User: A phenylalanine sits in a loop of my target, just ahead of a helix bearing glutamates. The target is an integrase DNA-binding domain-containing protein from Gammaproteobacteria, and the binder is an antibody Fv.

Target: MARPLNRLTARAVQTLITAGYHADGGGLYLLVKHSGTKSWVLRYRRQGRLREMGLGAVRLFGLQEARAVALEQQKLLAQGKDPIDERRCTRVVGATFG

Starting design: VH: QVQLQESGPGLVKPSETLSLTCTVSGGSISASYKYWGWIRQPPGKGLEWIGSIFSSATTYYNPSLKSRVTISVDTSKNQFSLKMNSMTAADTAVYYCARSEIIYDPDEDGFFRGGFSYWGQGTLVTVSS VL: QSALTQPPSVSGAPGQRVAISCTGSSANTELRQYIHWYQQLPRTAPKLLIYGKNKRASGVPDRFSGSQSGTSASLVITGLQPEDEADYFCQSFDSKDRAQVFGTGTKVTVL

Folding the sequences together gives this model.
Amino acid sequence: MARPLNRLTARAVQTLITAGYHADGGGLYLLVKHSGTKSWVLRYRRQGRLREMGLGAVRLFGLQEARAVALEQQKLLAQGKDPIDERRCTRVVGATFG
Amino acid sequence: QVQLQESGPGLVKPSETLSLTCTVSGGSISASYKYWGWIRQPPGKGLEWIGSIFSSATTYYNPSLKSRVTISVDTSKNQFSLKMNSMTAADTAVYYCARSEIIYDPDEDGFFRGGFSYWGQGTLVTVSS
Amino acid sequence: QSALTQPPSVSGAPGQRVAISCTGSSANTELRQYIHWYQQLPRTAPKLLIYGKNKRASGVPDRFSGSQSGTSASLVITGLQPEDEADYFCQSFDSKDRAQVFGTGTKVTVL
Repeated sequence: MARPLNRLTARAVQTLITAGYHADGGGLYLLVKHSGTKSWVLRYRRQGRLREMGLGAVRLFGLQEARAVALEQQKLLAQGKDPIDERRCTRVVGATFG
Repeated sequence: QVQLQESGPGLVKPSETLSLTCTVSGGSISASYKYWGWIRQPPGKGLEWIGSIFSSATTYYNPSLKSRVTISVDTSKNQFSLKMNSMTAADTAVYYCARSEIIYDPDEDGFFRGGFSYWGQGTLVTVSS
Repeated sequence: QSALTQPPSVSGAPGQRVAISCTGSSANTELRQYIHWYQQLPRTAPKLLIYGKNKRASGVPDRFSGSQSGTSASLVITGLQPEDEADYFCQSFDSKDRAQVFGTGTKVTVL
């Protein structure tokens, strides 16, 4: 059976207060900490291991951005790359200040 | 290096539709983590974000303009475009296209929205009879 | 609605320190939103100066620094130079409307 995708709504992301992991599908989760802090995490398998990658605070990303970032990590997995290792190679893009 | 260039008419009649195109060179419009946006600046005034397209898929619009704005992408030409209906004199401004991106912050071990790091030169659009 | 408020102008003599404040609405620009800063020279496009509250864009001198606490941010220019005379804008994200919001702008005058 296909696993459900897009289970969260923007309203749910805003209003959920129950601590824990709330699945959106495709390995994307909203993590609500006991403090009330909300963040996005990606859970995935790599070479038989279950791994978890933080994607950032909900305050900085909405649901659509989180889904897009998660998809890009899944593309890396499909290429045989580990998203955690690949993020260390991400460069900060500079301005055209001059 | 990424470069952006606006093109389109400099003069638009009231009530007509503005159509502008931004041509991207030195990078792909389909690149991951990129927002391609339109920002305008009326003469002598501040900057107003019109809208952006994320990763050639999801569009976001300024709520005050959303009813008359459409942003689209032509990946074969490496371009994105702005259409704005029902132009008035209040819409006279310099129109910029720009790129921003999602950036990884190792201090927070997470991603965040960066600023607009690349801008076009801007094109003045005048709305006049 | 959501706005980022900046003083209309600040001034200083060469070599002095100036600070530009940027203050947002608490309802939609809630805690830990990252603020970015732009310099705009006359008749040119804005250029990114500071991103992610305190990170300098490539090529930006270290006399420019940014800080942020909550919905308030500050851009500081030390060792003010004549070429720093420009308009400065802050920018952040309104989480309710999913919208980019620019500050009202500050003209820096070098005396």

Advisor: That phenylalanine is F61. Target residues go unprefixed, H: and L: mark the binder's heavy and light chains, and numbering is sequential along each chain. Each variant is compared with the template, the best design so far. All structures and binding effects here are computed estimates, not measurements.

User: Would ordering H:S32→P give me a better binder than I have now?

Advisor: Yes, a better one is predicted, and it becomes the template. In CDR-H1, serine lies against the helix residue E72 and hydrogen-bonds to it. Proline gives up the bond but keeps the contact, so a small nonpolar side chain may suit this spot better.

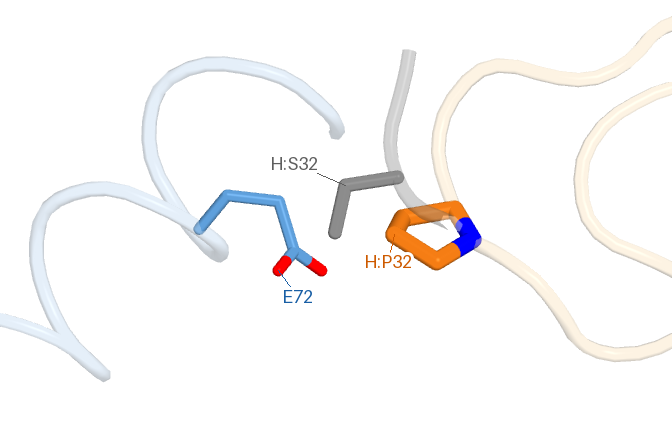
H:S32→P beside E72, with the old side chain gray, the new one orange and target residues blue. Only one of the repeated predictions is pictured each time, with dashes for its possible hydrogen bonds; the description keeps to bonds found in a majority of the models.

User: Claim: the H:P32→A variant and the template bind about equally. True or false?

Advisor: True in the predictions, so proline stays. Alanine also rests against E72, and H:I102 picks up V69. Proline's rigid ring therefore seems unnecessary, since a methyl group serves about as well.

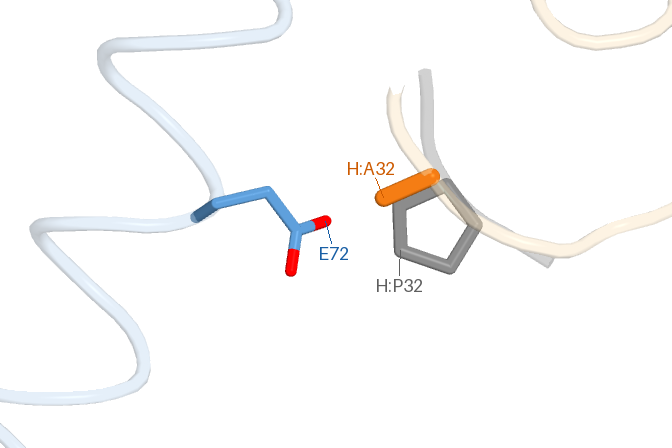
H:P32→A next to E72.

User: Explain what L:S58→R does to binding.

Advisor: It leaves predicted binding about unchanged and is not kept. This CDR-L2 serine only grazes the target's tail, from G94 to F97. Arginine forms a backbone-to-backbone hydrogen bond with F97, while H:I102 meets V69 and H:I103 meets V93. The new bond does not use arginine's charge, and the extra contacts bring no evident benefit.

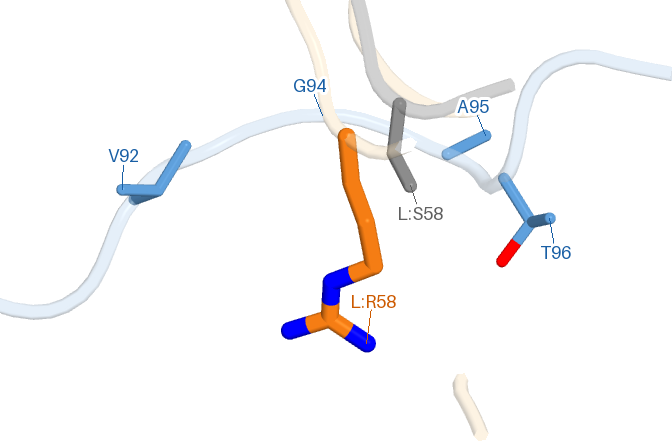
L:S58→R with V92, G94, A95 and T96.

User: Tell me if L:S58→F compromises binding.

Advisor: No, modelled binding is intact, though no better, so serine remains. The ring merely brushes F97. With small, charged and aromatic residues faring alike, this position probably contributes little.

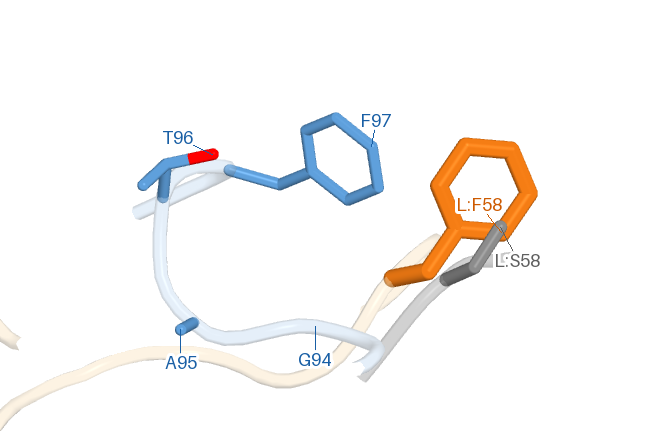
L:S58→F with G94, A95, T96 and F97.

User: Does the H:F111→Y variant outperform the template?

Advisor: Yes, it is predicted to, and it is carried forward. Both residues nestle against L55, F61 and V69 from CDR-H3, and both form a backbone hydrogen bond with L55. Elsewhere, H:Y104 gains contact with R91. Tyrosine preserves the hydrophobic fit, and its hydroxyl may suit the polar surroundings, but no new bond from it explains the gain.

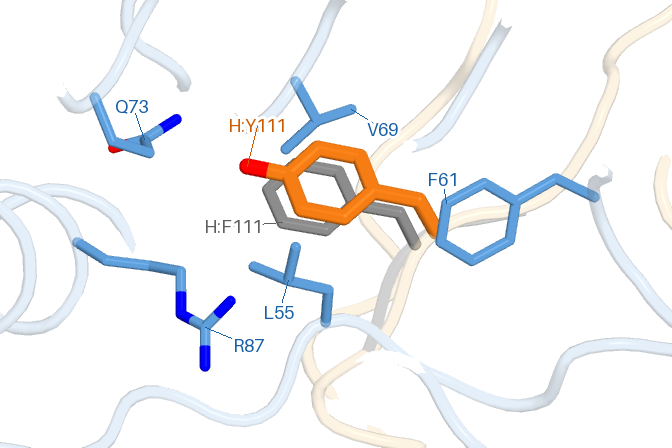
H:F111→Y among L55, F61, V69, Q73 and R87.

User: Would ordering H:D109→T give me a better binder?

Advisor: No, an equivalent one is expected, so aspartate stays. It forms salt bridges from CDR-H3 to R87 and R91, whereas neutral threonine has no lasting contact. The pose shifts, breaking the H:Y111 backbone bond and parting H:Y104 from R91 and H:F112 from L60. New contacts may compensate: H:Y60 with E65, H:I102 with F61, and a salt bridge from L:E30 to R59.

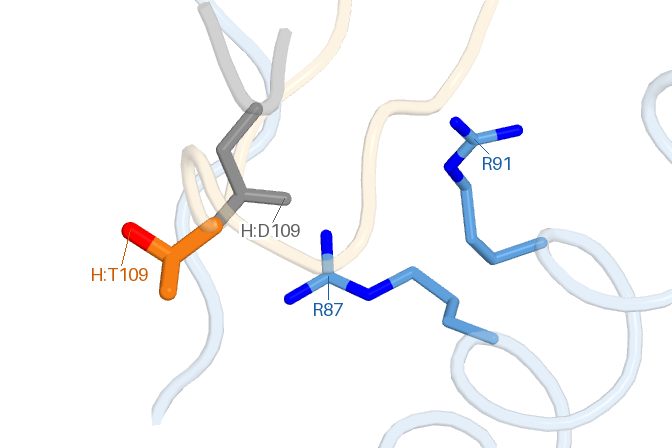
H:D109→T near R87 and R91.

User: Claim: the H:G110→N variant and the template bind about equally. True or false?

Advisor: False; the variant is predicted to bind better and becomes the template. This CDR-H3 glycine scarcely reaches L55 and G56. Asparagine lies against G54 and hydrogen-bonds to the G56 backbone, a plausible source of the gain, since glycines leave a strand's backbone accessible.

The pose also moves. H:Y60 meets E65, H:I102 meets F61 and H:Y111 meets R87, while the H:Y111 backbone bond goes, along with the H:Y104 contact to R91 and the H:F112 contact to L60.

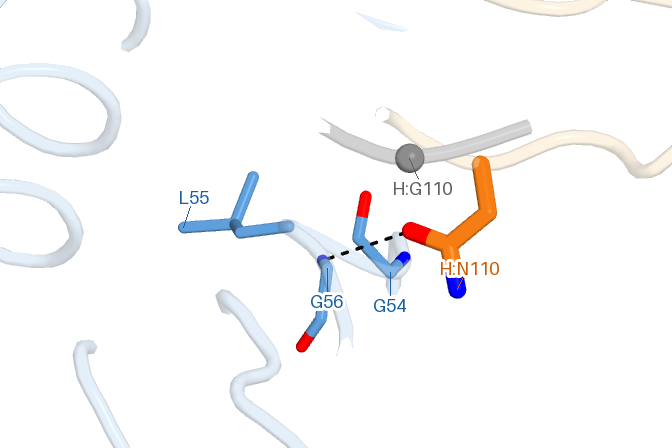
H:G110→N alongside G54, L55 and G56.

User: Explain what H:F54→Y does to binding.

Advisor: It severely impairs predicted binding and is dropped. Either ring sits against E65 and A68 from CDR-H2, but with tyrosine the pose shifts and H:Y35 no longer leans on E65. Perhaps the hydroxyl has no room against the helix, though the contacts do not fully explain so large a loss.

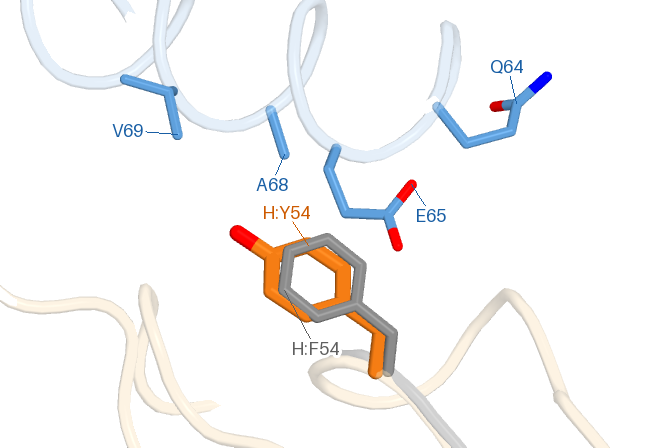
H:F54→Y facing Q64, E65, A68 and V69.

User: Tell me if L:E30→S compromises binding.

Advisor: No, computed binding holds about level, and the template stands. The CDR-L1 glutamate touches R59 and L60 and forms a salt bridge with R59, all of which serine loses. Meanwhile H:S117, L:L48 and L:Y51 gain contact with F97. Either these offset the loss or the salt bridge is worth little.

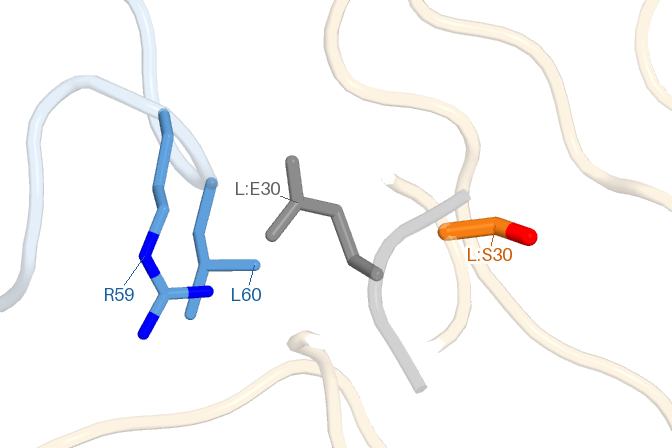
L:E30→S near R59 and L60.

User: Does the H:Y35→I variant outperform the template?

Advisor: No, it is predicted to underperform badly, so tyrosine stays. This CDR-H1 residue both presses against E65 and hydrogen-bonds to it. Isoleucine, shorter and without a hydroxyl, makes no stable contact; the pose shifts and H:T58 leaves Q64. Tyrosine's reach to E65 likely helps seat the antibody on the helix.

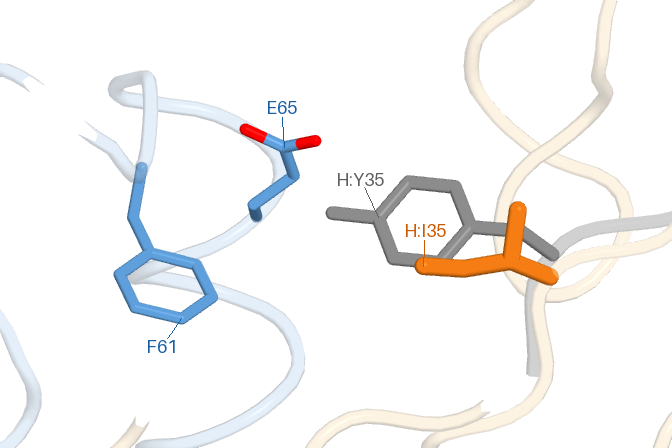
H:Y35→I with F61 and E65.

User: Would ordering H:Y33→R give me a better binder?

Advisor: No, the prediction is an equivalent binder, and the mutation is not kept. The CDR-H1 tyrosine covers V69 and E72 and hydrogen-bonds to Q73. Arginine's long chain covers the same residues and trades that bond for a salt bridge with E72, apparently an even exchange.

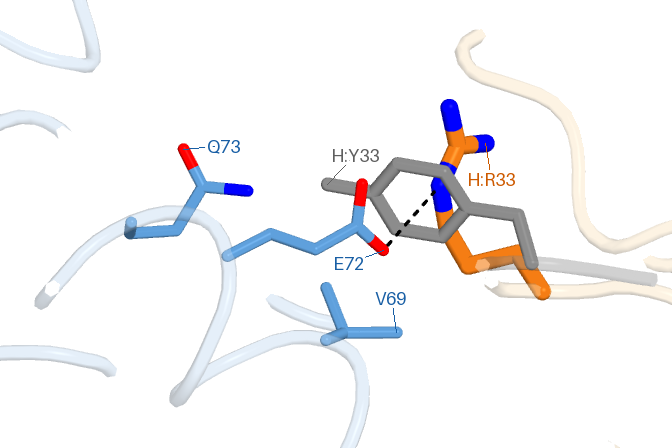
H:Y33→R against V69, E72 and Q73.

User: Claim: the H:Y33→M variant and the template bind about equally. True or false?

Advisor: True as modelled, so the template is unchanged. Methionine keeps the V69 and E72 contacts without any polar bond, and L:E30 loses its hold on R59. All the residues tried here cover the same patch of helix, which suggests that coverage matters more than hydrogen bonding or charge.

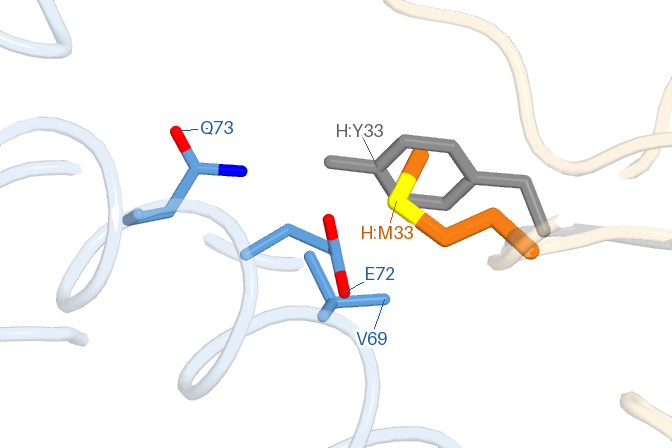
H:Y33→M against V69, E72 and Q73.

User: Explain what H:Y104→Q does to binding.

Advisor: It impairs predicted binding, so tyrosine is retained. The ring lies against R87 from CDR-H3. Glutamine keeps that contact, hydrogen-bonds to the R87 backbone and reaches R91 and F97. H:I102 also gains V69 and H:D109 bridges to R91, while L:E30 loses L60. The added contacts do not explain the decline; possibly an aromatic face is the better partner for arginine.

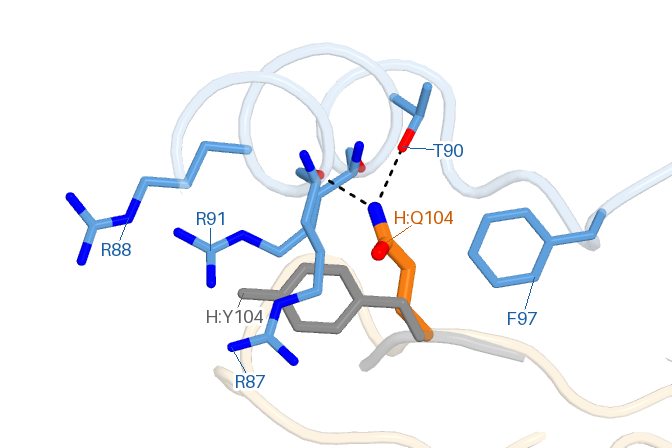
H:Y104→Q with R87, R88, T90, R91 and F97.

User: Tell me if H:F112→I compromises binding.

Advisor: It doesn't; it strengthens predicted binding and joins the template. Both side chains only skim L60 and F61 from CDR-H3, so the effect is probably indirect. H:D109 gains a salt bridge with R88 and L:R98 a hydrogen bond to the R59 backbone, while L:E30 loses L60. The smaller, branched residue may let the neighboring loops settle more favorably.

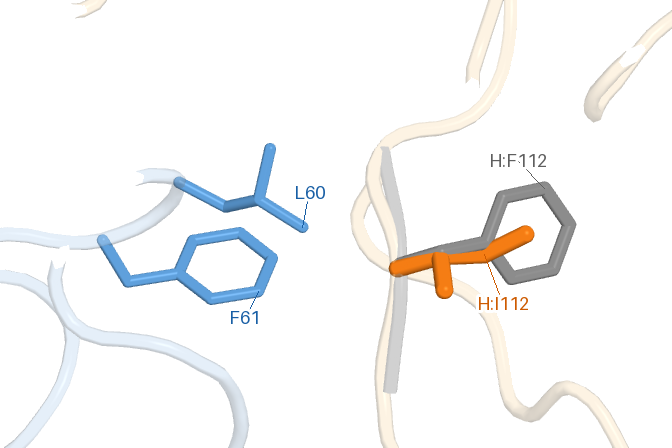
H:F112→I near L60 and F61.

User: Does the H:R113→F variant outperform the template?

Advisor: No, it falls far short in the predictions and is discarded. This CDR-H3 arginine lies along L60 and F61 and hydrogen-bonds to the L60 backbone. Phenylalanine cannot donate that bond from its side chain and finds no steady partner. The pose shifts: H:Y33 leaves E72 and Q73 for L55 and F61, H:F54 meets F61, and H:Y35 loses its bond to E65. Arginine thus appears to hold the whole interface in register.

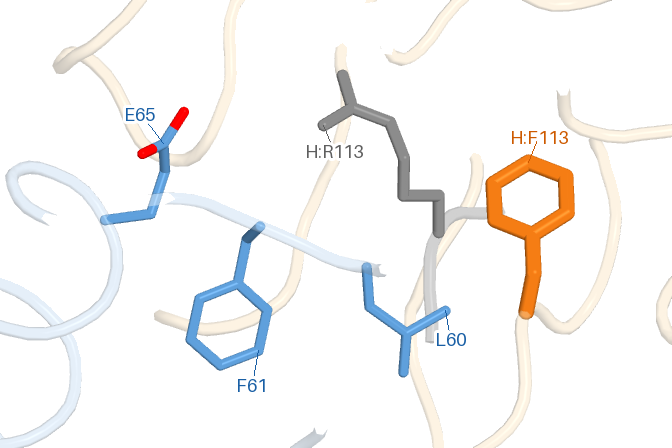
H:R113→F with L60, F61 and E65.

User: Would ordering L:Y34→V give me a better binder?

Advisor: No, an equivalent one is predicted, so tyrosine remains. In the current template this CDR-L1 residue has no consistent target contact. Valine does touch L60, a reasonable hydrophobic pairing, but seemingly too small an addition to matter.

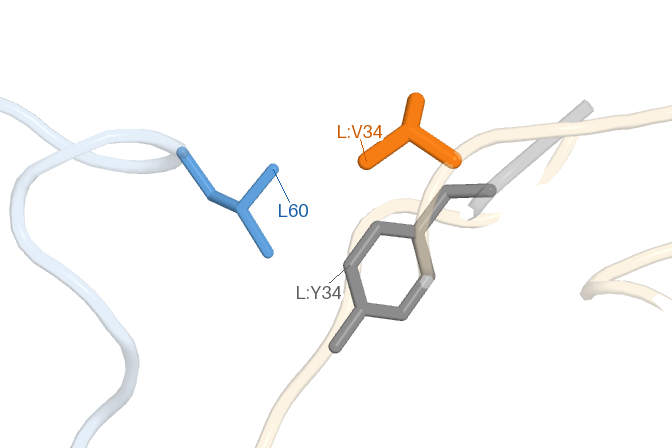
L:Y34→V beside L60.

User: Claim: the L:F93→D variant and the template bind about equally. True or false?

Advisor: False; the variant is predicted to bind worse and is not adopted. The CDR-L3 phenylalanine rests on L60, which aspartate hardly reaches. L:R98 gains F61, but H:R113 loses its bond to the L60 backbone, and H:D109 loses its backbone bond to R87 and its salt bridge with R88. A short, charged side chain is probably a poor neighbor for leucine, and the disturbance seems to spread into CDR-H3.

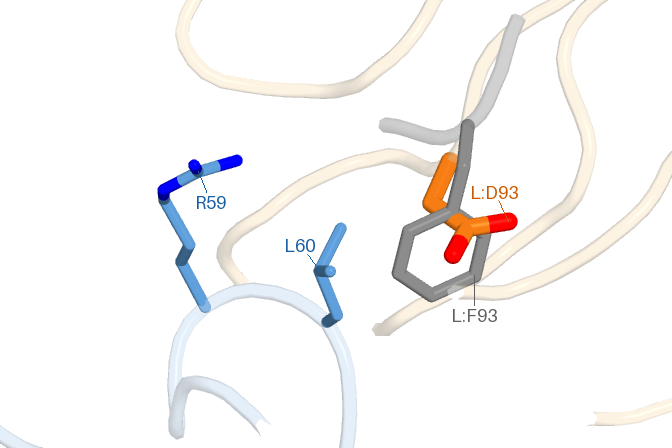
L:F93→D near R59 and L60.

User: Which design comes out best, and what does this target want?

Advisor: The best carries H:S32→P, H:G110→N, H:F111→Y and H:F112→I. It is predicted to bind far better than the starting design, with a confidently modelled interface.

Final design: VH: QVQLQESGPGLVKPSETLSLTCTVSGGSISAPYKYWGWIRQPPGKGLEWIGSIFSSATTYYNPSLKSRVTISVDTSKNQFSLKMNSMTAADTAVYYCARSEIIYDPDEDNYIRGGFSYWGQGTLVTVSS VL: QSALTQPPSVSGAPGQRVAISCTGSSANTELRQYIHWYQQLPRTAPKLLIYGKNKRASGVPDRFSGSQSGTSASLVITGLQPEDEADYFCQSFDSKDRAQVFGTGTKVTVL

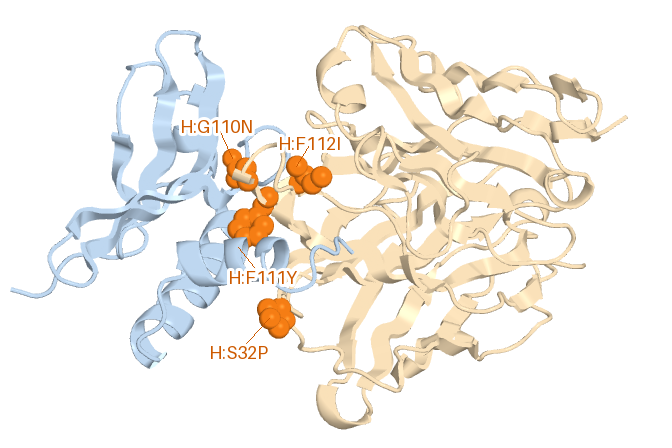
The final complex, with the target pale blue, the binder pale orange and side chains that differ from the start shown as orange spheres.

At the target's V58 to F61 loop, the predictions favor hydrogen bonds to the backbone together with hydrophobic cover: arginine at H:113 and phenylalanine at L:93. L:R98 also bonds to this backbone, though no variant tests it. On the helix, they favor tyrosine at H:35 for E65, phenylalanine at H:54 against E65 and A68, a small nonpolar residue at H:32, and a side chain long enough to cover V69 and E72 at H:33.

In CDR-H3, they also favor asparagine at H:110 for the G54 to G56 strand, isoleucine over phenylalanine at H:112, and tyrosines at H:104 and H:111. Both tyrosines contact R87, and in the final model H:Y111 also touches L55 and V69 and hydrogen-bonds to Q73.

The predictions argue most strongly against phenylalanine at H:113, isoleucine at H:35 and tyrosine at H:54, and also against aspartate at L:93 and glutamine at H:104. Individual salt bridges from H:109 or L:30 appear replaceable, and extra contact with the target's tail shows no clear predicted benefit.